A phenylalanine on a helix, flanked by methionines and tryptophans, marked the largely hydrophobic site on the target, a DUF6455 domain-containing protein from Rhodobacterales. The binder was a nanobody.

Target sequence: MPIDFSVRPLGDPMHHFWLAQSMAKATGVDLVGAMQGGRIAQQDWADMITHCRGCAWAEGCAHWLDAQESGMADVPSDCVNAAVFTGLKT

Starting nanobody sequence: QVQLVESGGGSVQAGGSLRLSCAASGSISSIIAAGWYRQAPGKQRELVAAINSFGMTMYADFVKGRFTISRDNAKNTVYLQMNSLKPEDTAVYYCKALLDEDPTIASYKDYWGQGTQVTVSS

The two are predicted to dock like this:
């Protein structure tokens, strides 16, 4: 489902797996631990990927991620899943 | 160097089944996610199914429950079980995988296999 005011085709799932998992790596979010600890369920992850696939910032996100070191970044406000990632960084 | 090697393709009658395999060979790398794509003559390559390192799956709408993606971490291999095959499923099937080649940088590296032919006759 697109997230902005215009209708957009959903992005390729593998690309958005890459974006979301790279975002977690860049920002130090432990997705595996969060799922094992019950902080997110598989459905929550699937919803995050669906939102990411509709993100208008996807090309910018990819470019930004290519410059990041593991664990060193704050979650960018342009990420459509920013609230989820920020909540998991406790 | 890492290579993705697909196998299991071939010819079957409509309604039949095939199981595709995708194994990473060469240097050892962690597979973070993997997927199957297909490309029929004259068409664009399209996603069939994807799976990530903690078992989350996604399927294209045309799959409609006929295909199942799975992984065997011990063999570093991803599978696509294809049931109830239709002539419309005829295509070259490609494996794509995302690997964690450098744990100090955020991004992952993607690789494509060379493809395996699936032919479904009526």
């Amino acid at each position: 489902m697109p997230i902005d005011f215009s209708v957009r085709p959903l992005g390729d799932p593998m690309h958005h797996f890459w974006l979301a998992q790279s975002m977690a790596k860049a920002t130090g979010v432990d997705l595996v631990g969060a799922m094992q600890g019950g902080r997110i369920a598989q459905q929550d992850w699937a919803d995050m990927i669906t939102h990411c696939r509709g993100c208008a910032w996807a090309e910018g996100c990819a470019h930004w991620l290519d410059a990041q070191e593991s664990g060193m970044a704050d979650v960018p406000s342009d990420c459509v899943n920013a609230a989820v990632f920020t909540g998991l960084k406790t | 160097q890492v290579q993705l090697v697909e196998s299991g393709g071939g010819s079957v009658q409509a309604g039949g089944s095939l199981r595709l395999s995708c194994a990473a060979s060469g240097s050892i790398s962690s597979i973070i996610a993997a997927g199957w794509y297909r490309q029929a003559p004259g068409k664009q390559r399209e996603l069939v199914a994807a799976i990530n390192s903690f078992g989350m799956t996604m399927y294209a709408d045309f799959v409609k429950g006929r295909f199942t993606i799975s992984r065997d971490n011990a063999k570093n291999t991803v599978y696509l079980q294809m049931n109830s095959l239709k002539p419309e499923d005829t295509a070259v099937y490609y494996c794509k995988a995302l690997l964690d080649e450098d744990p100090t940088i955020a991004s992952y590296k993607d690789y494509w296999g060379q493809g395996t032919q699936v032919t479904v006759s009526s």

All structures and outcomes here were predicted by computer, and none was tested experimentally. Numbering is sequential along each chain and follows no antibody scheme.

At the start, the binder's CDR1 and CDR2 gathered around that phenylalanine, Phe17, while CDR3 ran along the target's Trp18 and Lys25. Each trial edited the template, meaning the best design so far.

G35T+L98P greatly weakened predicted binding. The binder's Gly35 (CDR1) had grazed target Met14, and its Leu98 (CDR3) had packed against Met14 and Trp18. The variant had no reliable pose. Proline may have distorted CDR3, or threonine may have crowded the interface.

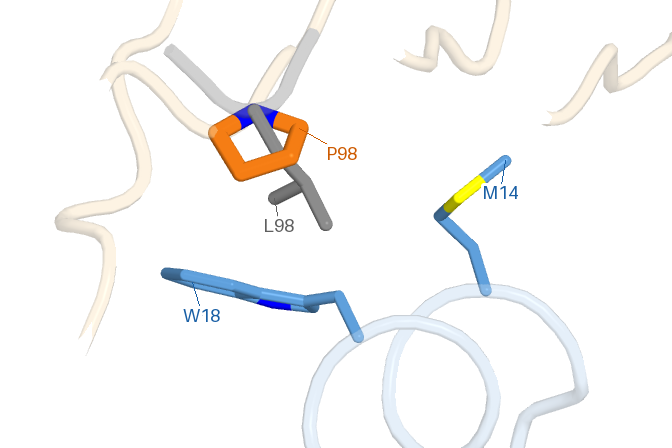
L98P beside target Met14 and Trp18, with the old side chain gray, the new one orange and target residues blue. These views use one predicted model apiece and draw its polar contacts as dashes; some don't hold up in repeat predictions, and the text doesn't count them.

The complex with the N52Q+F54Y+S107D variant was predicted to be far weaker than the template's, and its pose was uncertain. The binder's Asn52 (CDR2) had rested on target Phe17, and Ser107 (CDR3) on Trp18. Its Phe54 (CDR2) had filled a pocket formed by target Leu31, Val32, Met35 and Trp45, where a hydroxyl could be costly to bury.

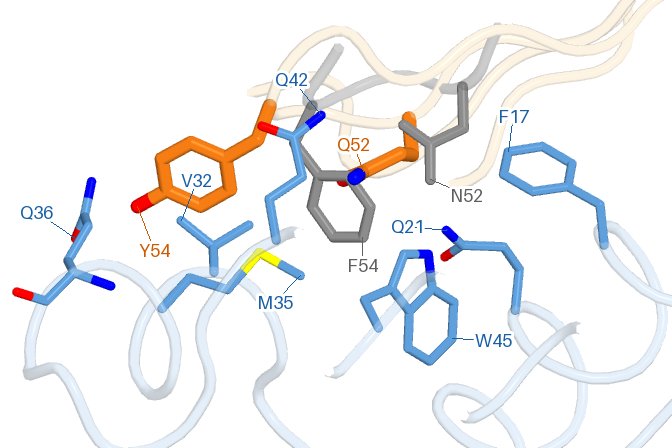
F54Y and N52Q near target Phe17, Met35 and Trp45.

The predicted consequence of M56V+D100W+Y108F was much weaker binding, with no dependable pose. The binder's Met56 (CDR2) had lain against target Phe17, Trp45, Ala46 and Ile49, which the shorter valine might not span. In CDR3, tryptophan removed the charge behind Asp100's salt bridge to target Lys25, and Tyr108, which had covered Trp18, Gln21, Ser22 and Lys25, lost its hydroxyl.

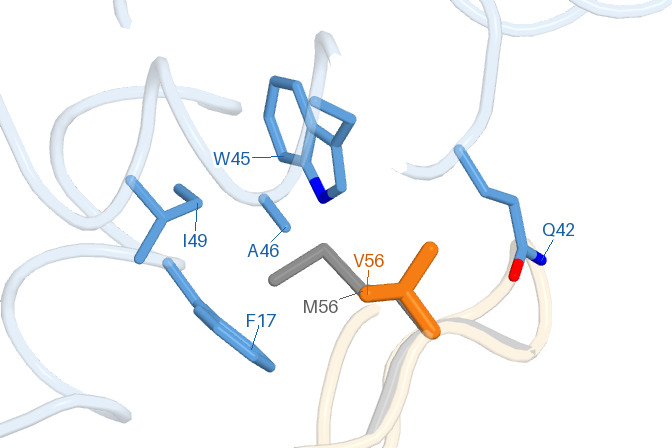
M56V, laid onto the earlier pose, among target Phe17, Trp45 and Ile49.

Carrying P103W+Y108F, the binder was about unchanged in predicted binding, and the template stayed. In CDR3, Pro103 had brushed target Lys25 and Ser70, whereas tryptophan made no lasting contact. The pose shifted, and the binder's Phe108 lay against target His15 and Trp18. New CDR2 contacts may have offset lost packing on target Met14. The tyrosine hydroxyl thus appeared dispensable.

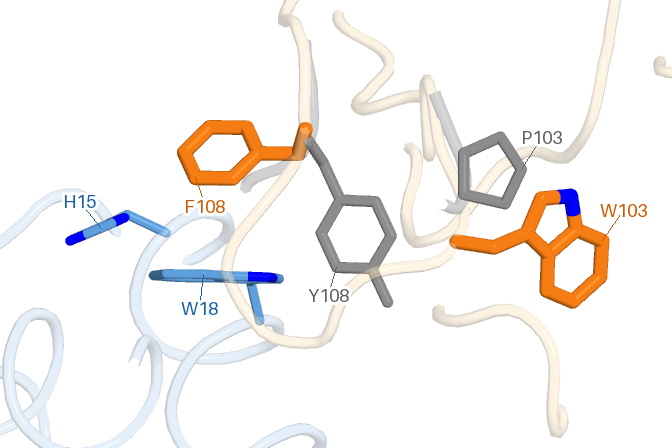
Y108F and P103W with target His15 and Trp18, the old binder laid onto the new pose.

For A33K+F54M, the takeaway was that predicted binding deteriorated sharply. No trustworthy pose emerged. The binder's Ala33 (CDR1) had sat against target Met14 and Phe17, probably a poor place for a long, charged lysine. Methionine kept binder position 54 hydrophobic, but its own effect could not be separated.

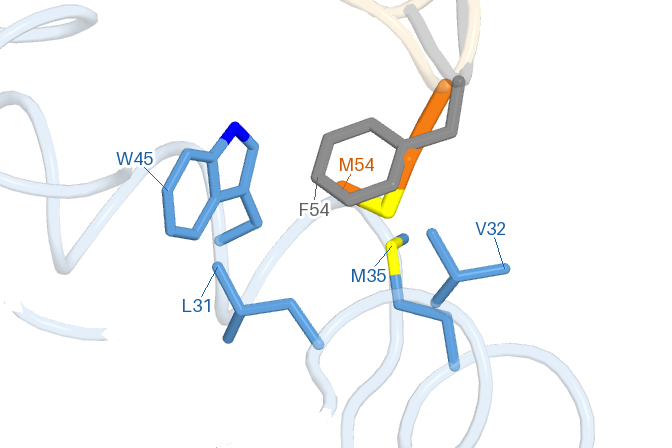
F54M, laid onto the earlier pose, with target Leu31, Val32, Met35 and Trp45.

Due to I32H+M56Q+S107N, the modelled interaction was undermined. Binder position 32 (CDR1) moved from target Gln21 to Lys25, and position 107 lost Trp18. The binder's Gln56 gave up methionine's hydrophobic contacts for target Gln42, suggesting that a polar amide suited that patch poorly. Some packing on target Met14 also disappeared.

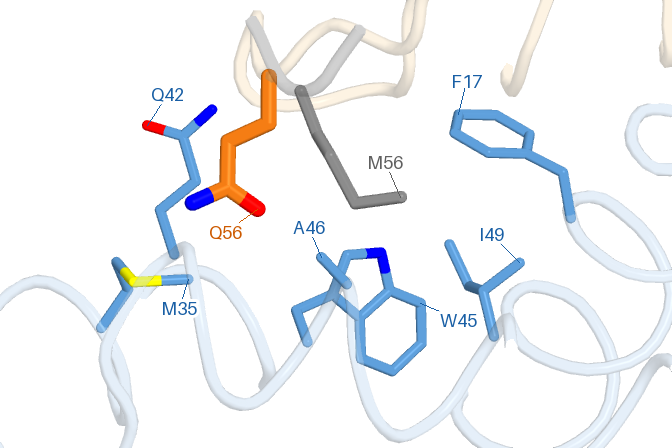
M56Q near target Phe17, Gln42, Trp45 and Ile49.

F54R+Y108N weakened computed binding severely and left the pose unresolved. Arginine put a charge on the binder residue that had occupied the hydrophobic pocket, while asparagine replaced a ring that had packed on target Trp18. Either loss of nonpolar surface could have been responsible.

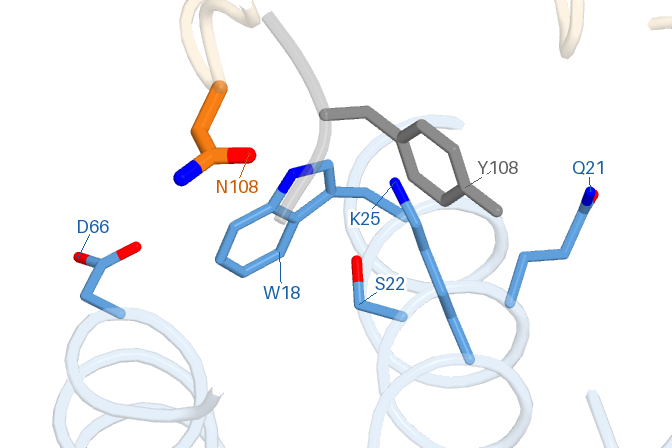
Y108N, laid onto the earlier pose, near target Trp18, Ser22 and Lys25.

The K96W+P103I+T104Y variant was expected to bind less tightly than the template. In CDR3, Lys96 had touched target Met14, Pro103 had made only glancing contacts, and Thr104 had formed a backbone-to-backbone hydrogen bond with target Ser70. The added bulk may have disturbed the loop, but no convincing pose was available to show it.

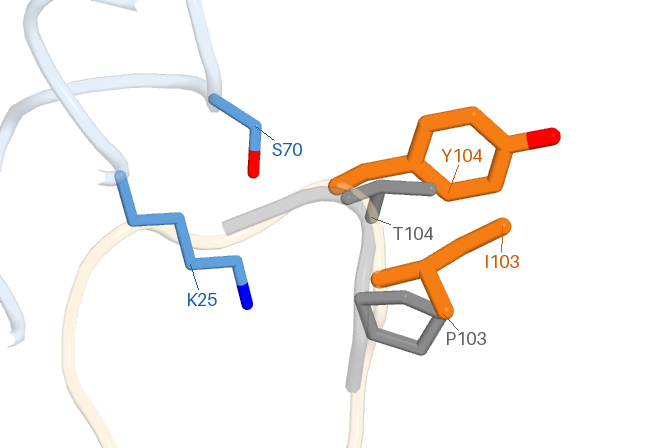
T104Y and P103I beside target Lys25 and Ser70.

The consequence of N52D+M58Y was greatly strengthened predicted binding, and this variant became the template. The binder's Asp52 stayed on target Phe17 and gained a hydrogen bond to Trp45, whose indole NH plausibly suited a carboxylate. At CDR2 position 58, methionine had touched target Pro13, Phe17 and Ile49, while tyrosine here kept only Pro13. The new bond may have helped, though neither edit was tried alone.

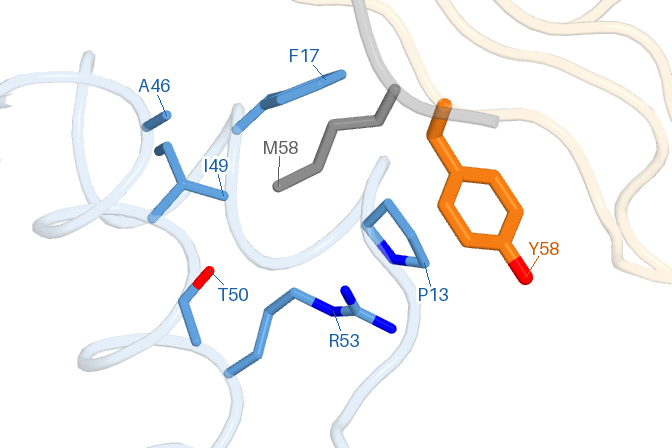
M58Y near target Pro13, Phe17 and Ile49.

Carrying A34G+M56L+L99I, the binder improved in predicted binding and became the next template. Its Leu56 packed on target Phe17, Trp45 and Ala46 and regained Ile49, which methionine no longer reached in the preceding template. Leucine may have fitted this patch more snugly. Binder position 34 (CDR1) still only skimmed target Met14, and position 99 (CDR3) had no consistent contact before or after.

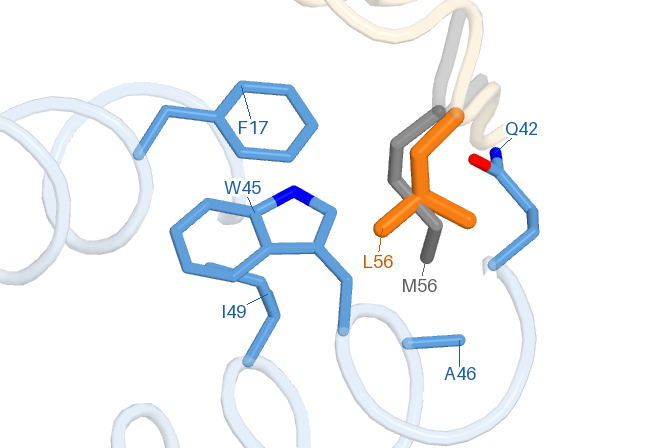
M56L among target Phe17, Trp45, Ala46 and Ile49.

The takeaway for F54L+Y108L was that computed binding improved, so both edits entered the template. The binder's Leu54 kept the pocket contacts and a backbone hydrogen bond to target Gln42. It no longer touched Gln21, which now hydrogen-bonded to the binder's Asp52, perhaps because the smaller side chain left room. The binder's Leu108 kept backbone hydrogen bonds to target Trp18 and Ser22, and packed on Trp18 instead of Gln21, Ser22 and Lys25.

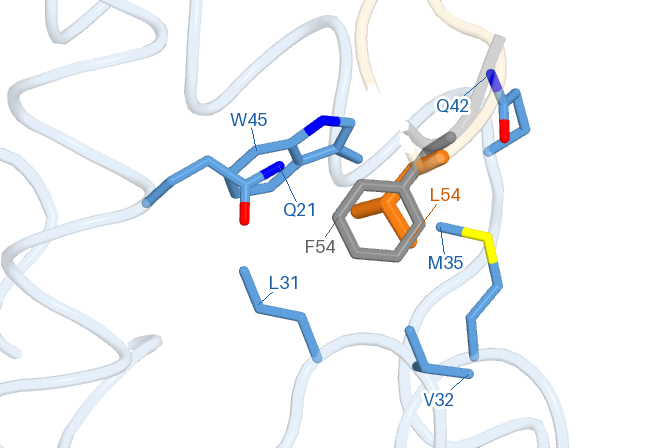
F54L with target Gln21, Leu31, Val32, Met35 and Trp45.

Due to A33V+I51K, the predicted interaction was badly undermined. The binder's Val33 still met target Met14 and Phe17, while Lys51 (CDR2) lost isoleucine's faint contact with Phe17. Packing on target Asp12, Met14 and Ile49 thinned elsewhere, despite new CDR3 contacts with Ser22 and Glu69. Valine may have wedged the surfaces apart, or lysine may have unsettled CDR2.

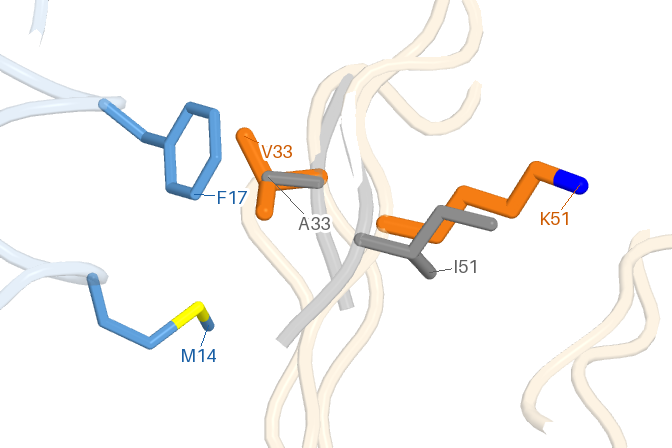
A33V and I51K beside target Met14 and Phe17.

L54F+Y58G weakened predicted binding. The binder's restored Phe54 made the same contacts as leucine, but Asp52's hydrogen bond to target Gln21 vanished. Its Tyr58 had by then covered target Pro13, Phe17 and Ile49, and glycine lost them all, a likely contributor to the decline.

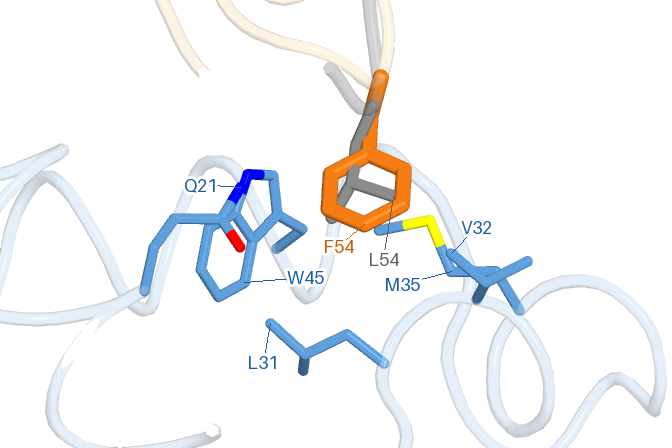
L54F with target Gln21, Val32, Met35 and Trp45.

The complex with the G34S+A106L variant was modelled as looser than the template's. The binder's Ala106 (CDR3) had nestled against target Ala26 and Gln68, sharing a backbone hydrogen bond with the latter. Leucine touched Ser22, Lys25 and Gln68 but lost that bond, perhaps by pushing the loop outward. The binder's Ser34 remained marginal to the interface, and Tyr58 left target Phe17 and Ile49.

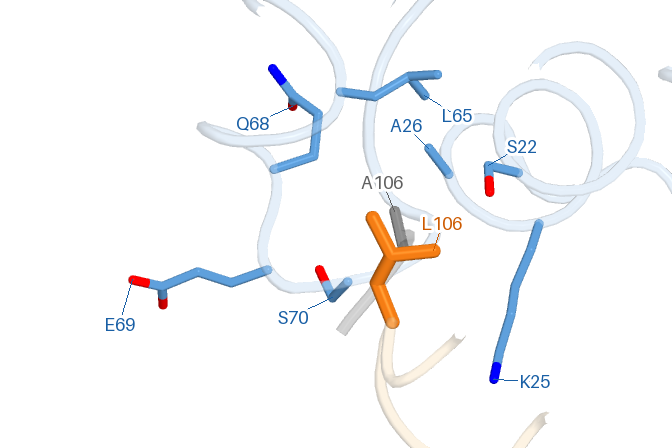
A106L near target Ser22, Lys25, Ala26 and Gln68.

The consequence of G34M+A97S was weakened predicted binding. Binder position 34 still scarcely reached target Met14, and position 97 (CDR3) lost its slight contact there. These local changes explained little. As with Ser34, the binder's Tyr58 came off target Phe17 and Ile49, hinting at an indirect effect of position 34.

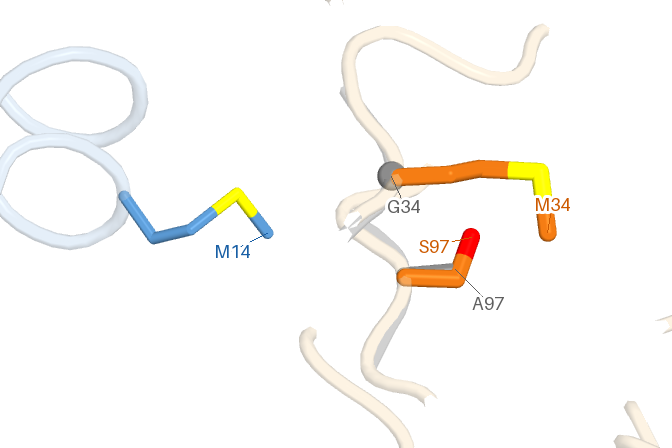
G34M and A97S beside target Met14.

Carrying A50M+P103N, the binder was heavily impaired in predicted binding. Its Ala50 (CDR2) had touched target Met14, and methionine also reached Pro13 and Phe17. However, the binder's Ala33 lost target Phe17, Tyr37 lost packing on Asp12, and Asp52 lost its bond to Gln21, which suggested crowding. The binder's Asn103 also lacked proline's backbone hydrogen bond to target Ser70.

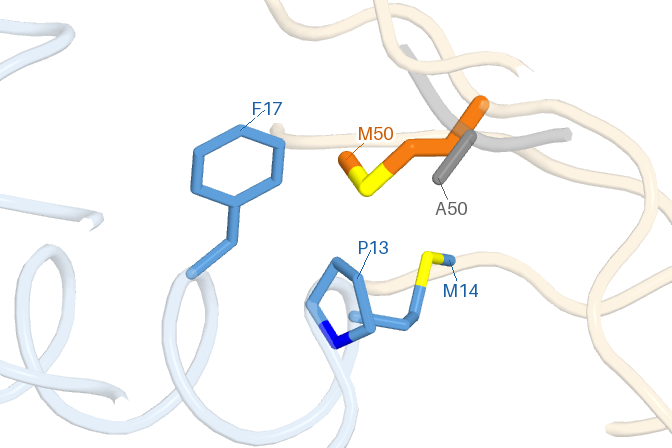
A50M against target Pro13, Met14 and Phe17.

The best design overall carried A34G+N52D+F54L+M56L+M58Y+L99I+Y108L. It had a confidently modelled interface and was predicted to bind far better than the starting nanobody.

Final sequence: QVQLVESGGGSVQAGGSLRLSCAASGSISSIIAGGWYRQAPGKQRELVAAIDSLGLTYYADFVKGRFTISRDNAKNTVYLQMNSLKPEDTAVYYCKALIDEDPTIASLKDYWGQGTQVTVSS

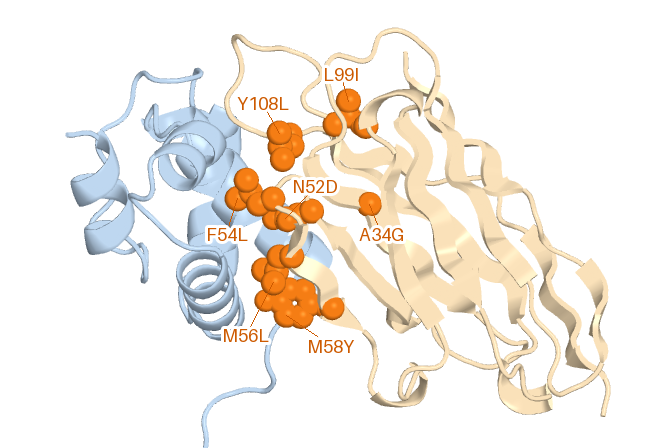
The whole final complex, with the target pale blue, the binder pale orange and side chains that differ from the start as orange spheres.

Although edits always came in groups, the predictions favored a hydrophobic CDR2 face: leucine at binder position 54 for the target's Leu31, Val32, Met35 and Trp45 pocket, leucine at 56 over Phe17 and Ile49, and tyrosine at 58 over Pro13. They favored aspartate at 52 for hydrogen bonds to target Gln21 and Trp45, and small residues at binder positions 33, 34, 50 and 106. In CDR3, the preferred design had leucines at 98 and 108 on target Trp18, Asp100 paired with Lys25, and backbone bonds to Gln68 and Ser70. By the same predictions, the things to avoid were polar or charged side chains at binder positions 54 and 56, a bare position 58, proline at 98, and extra bulk against the target's Met14 and Phe17.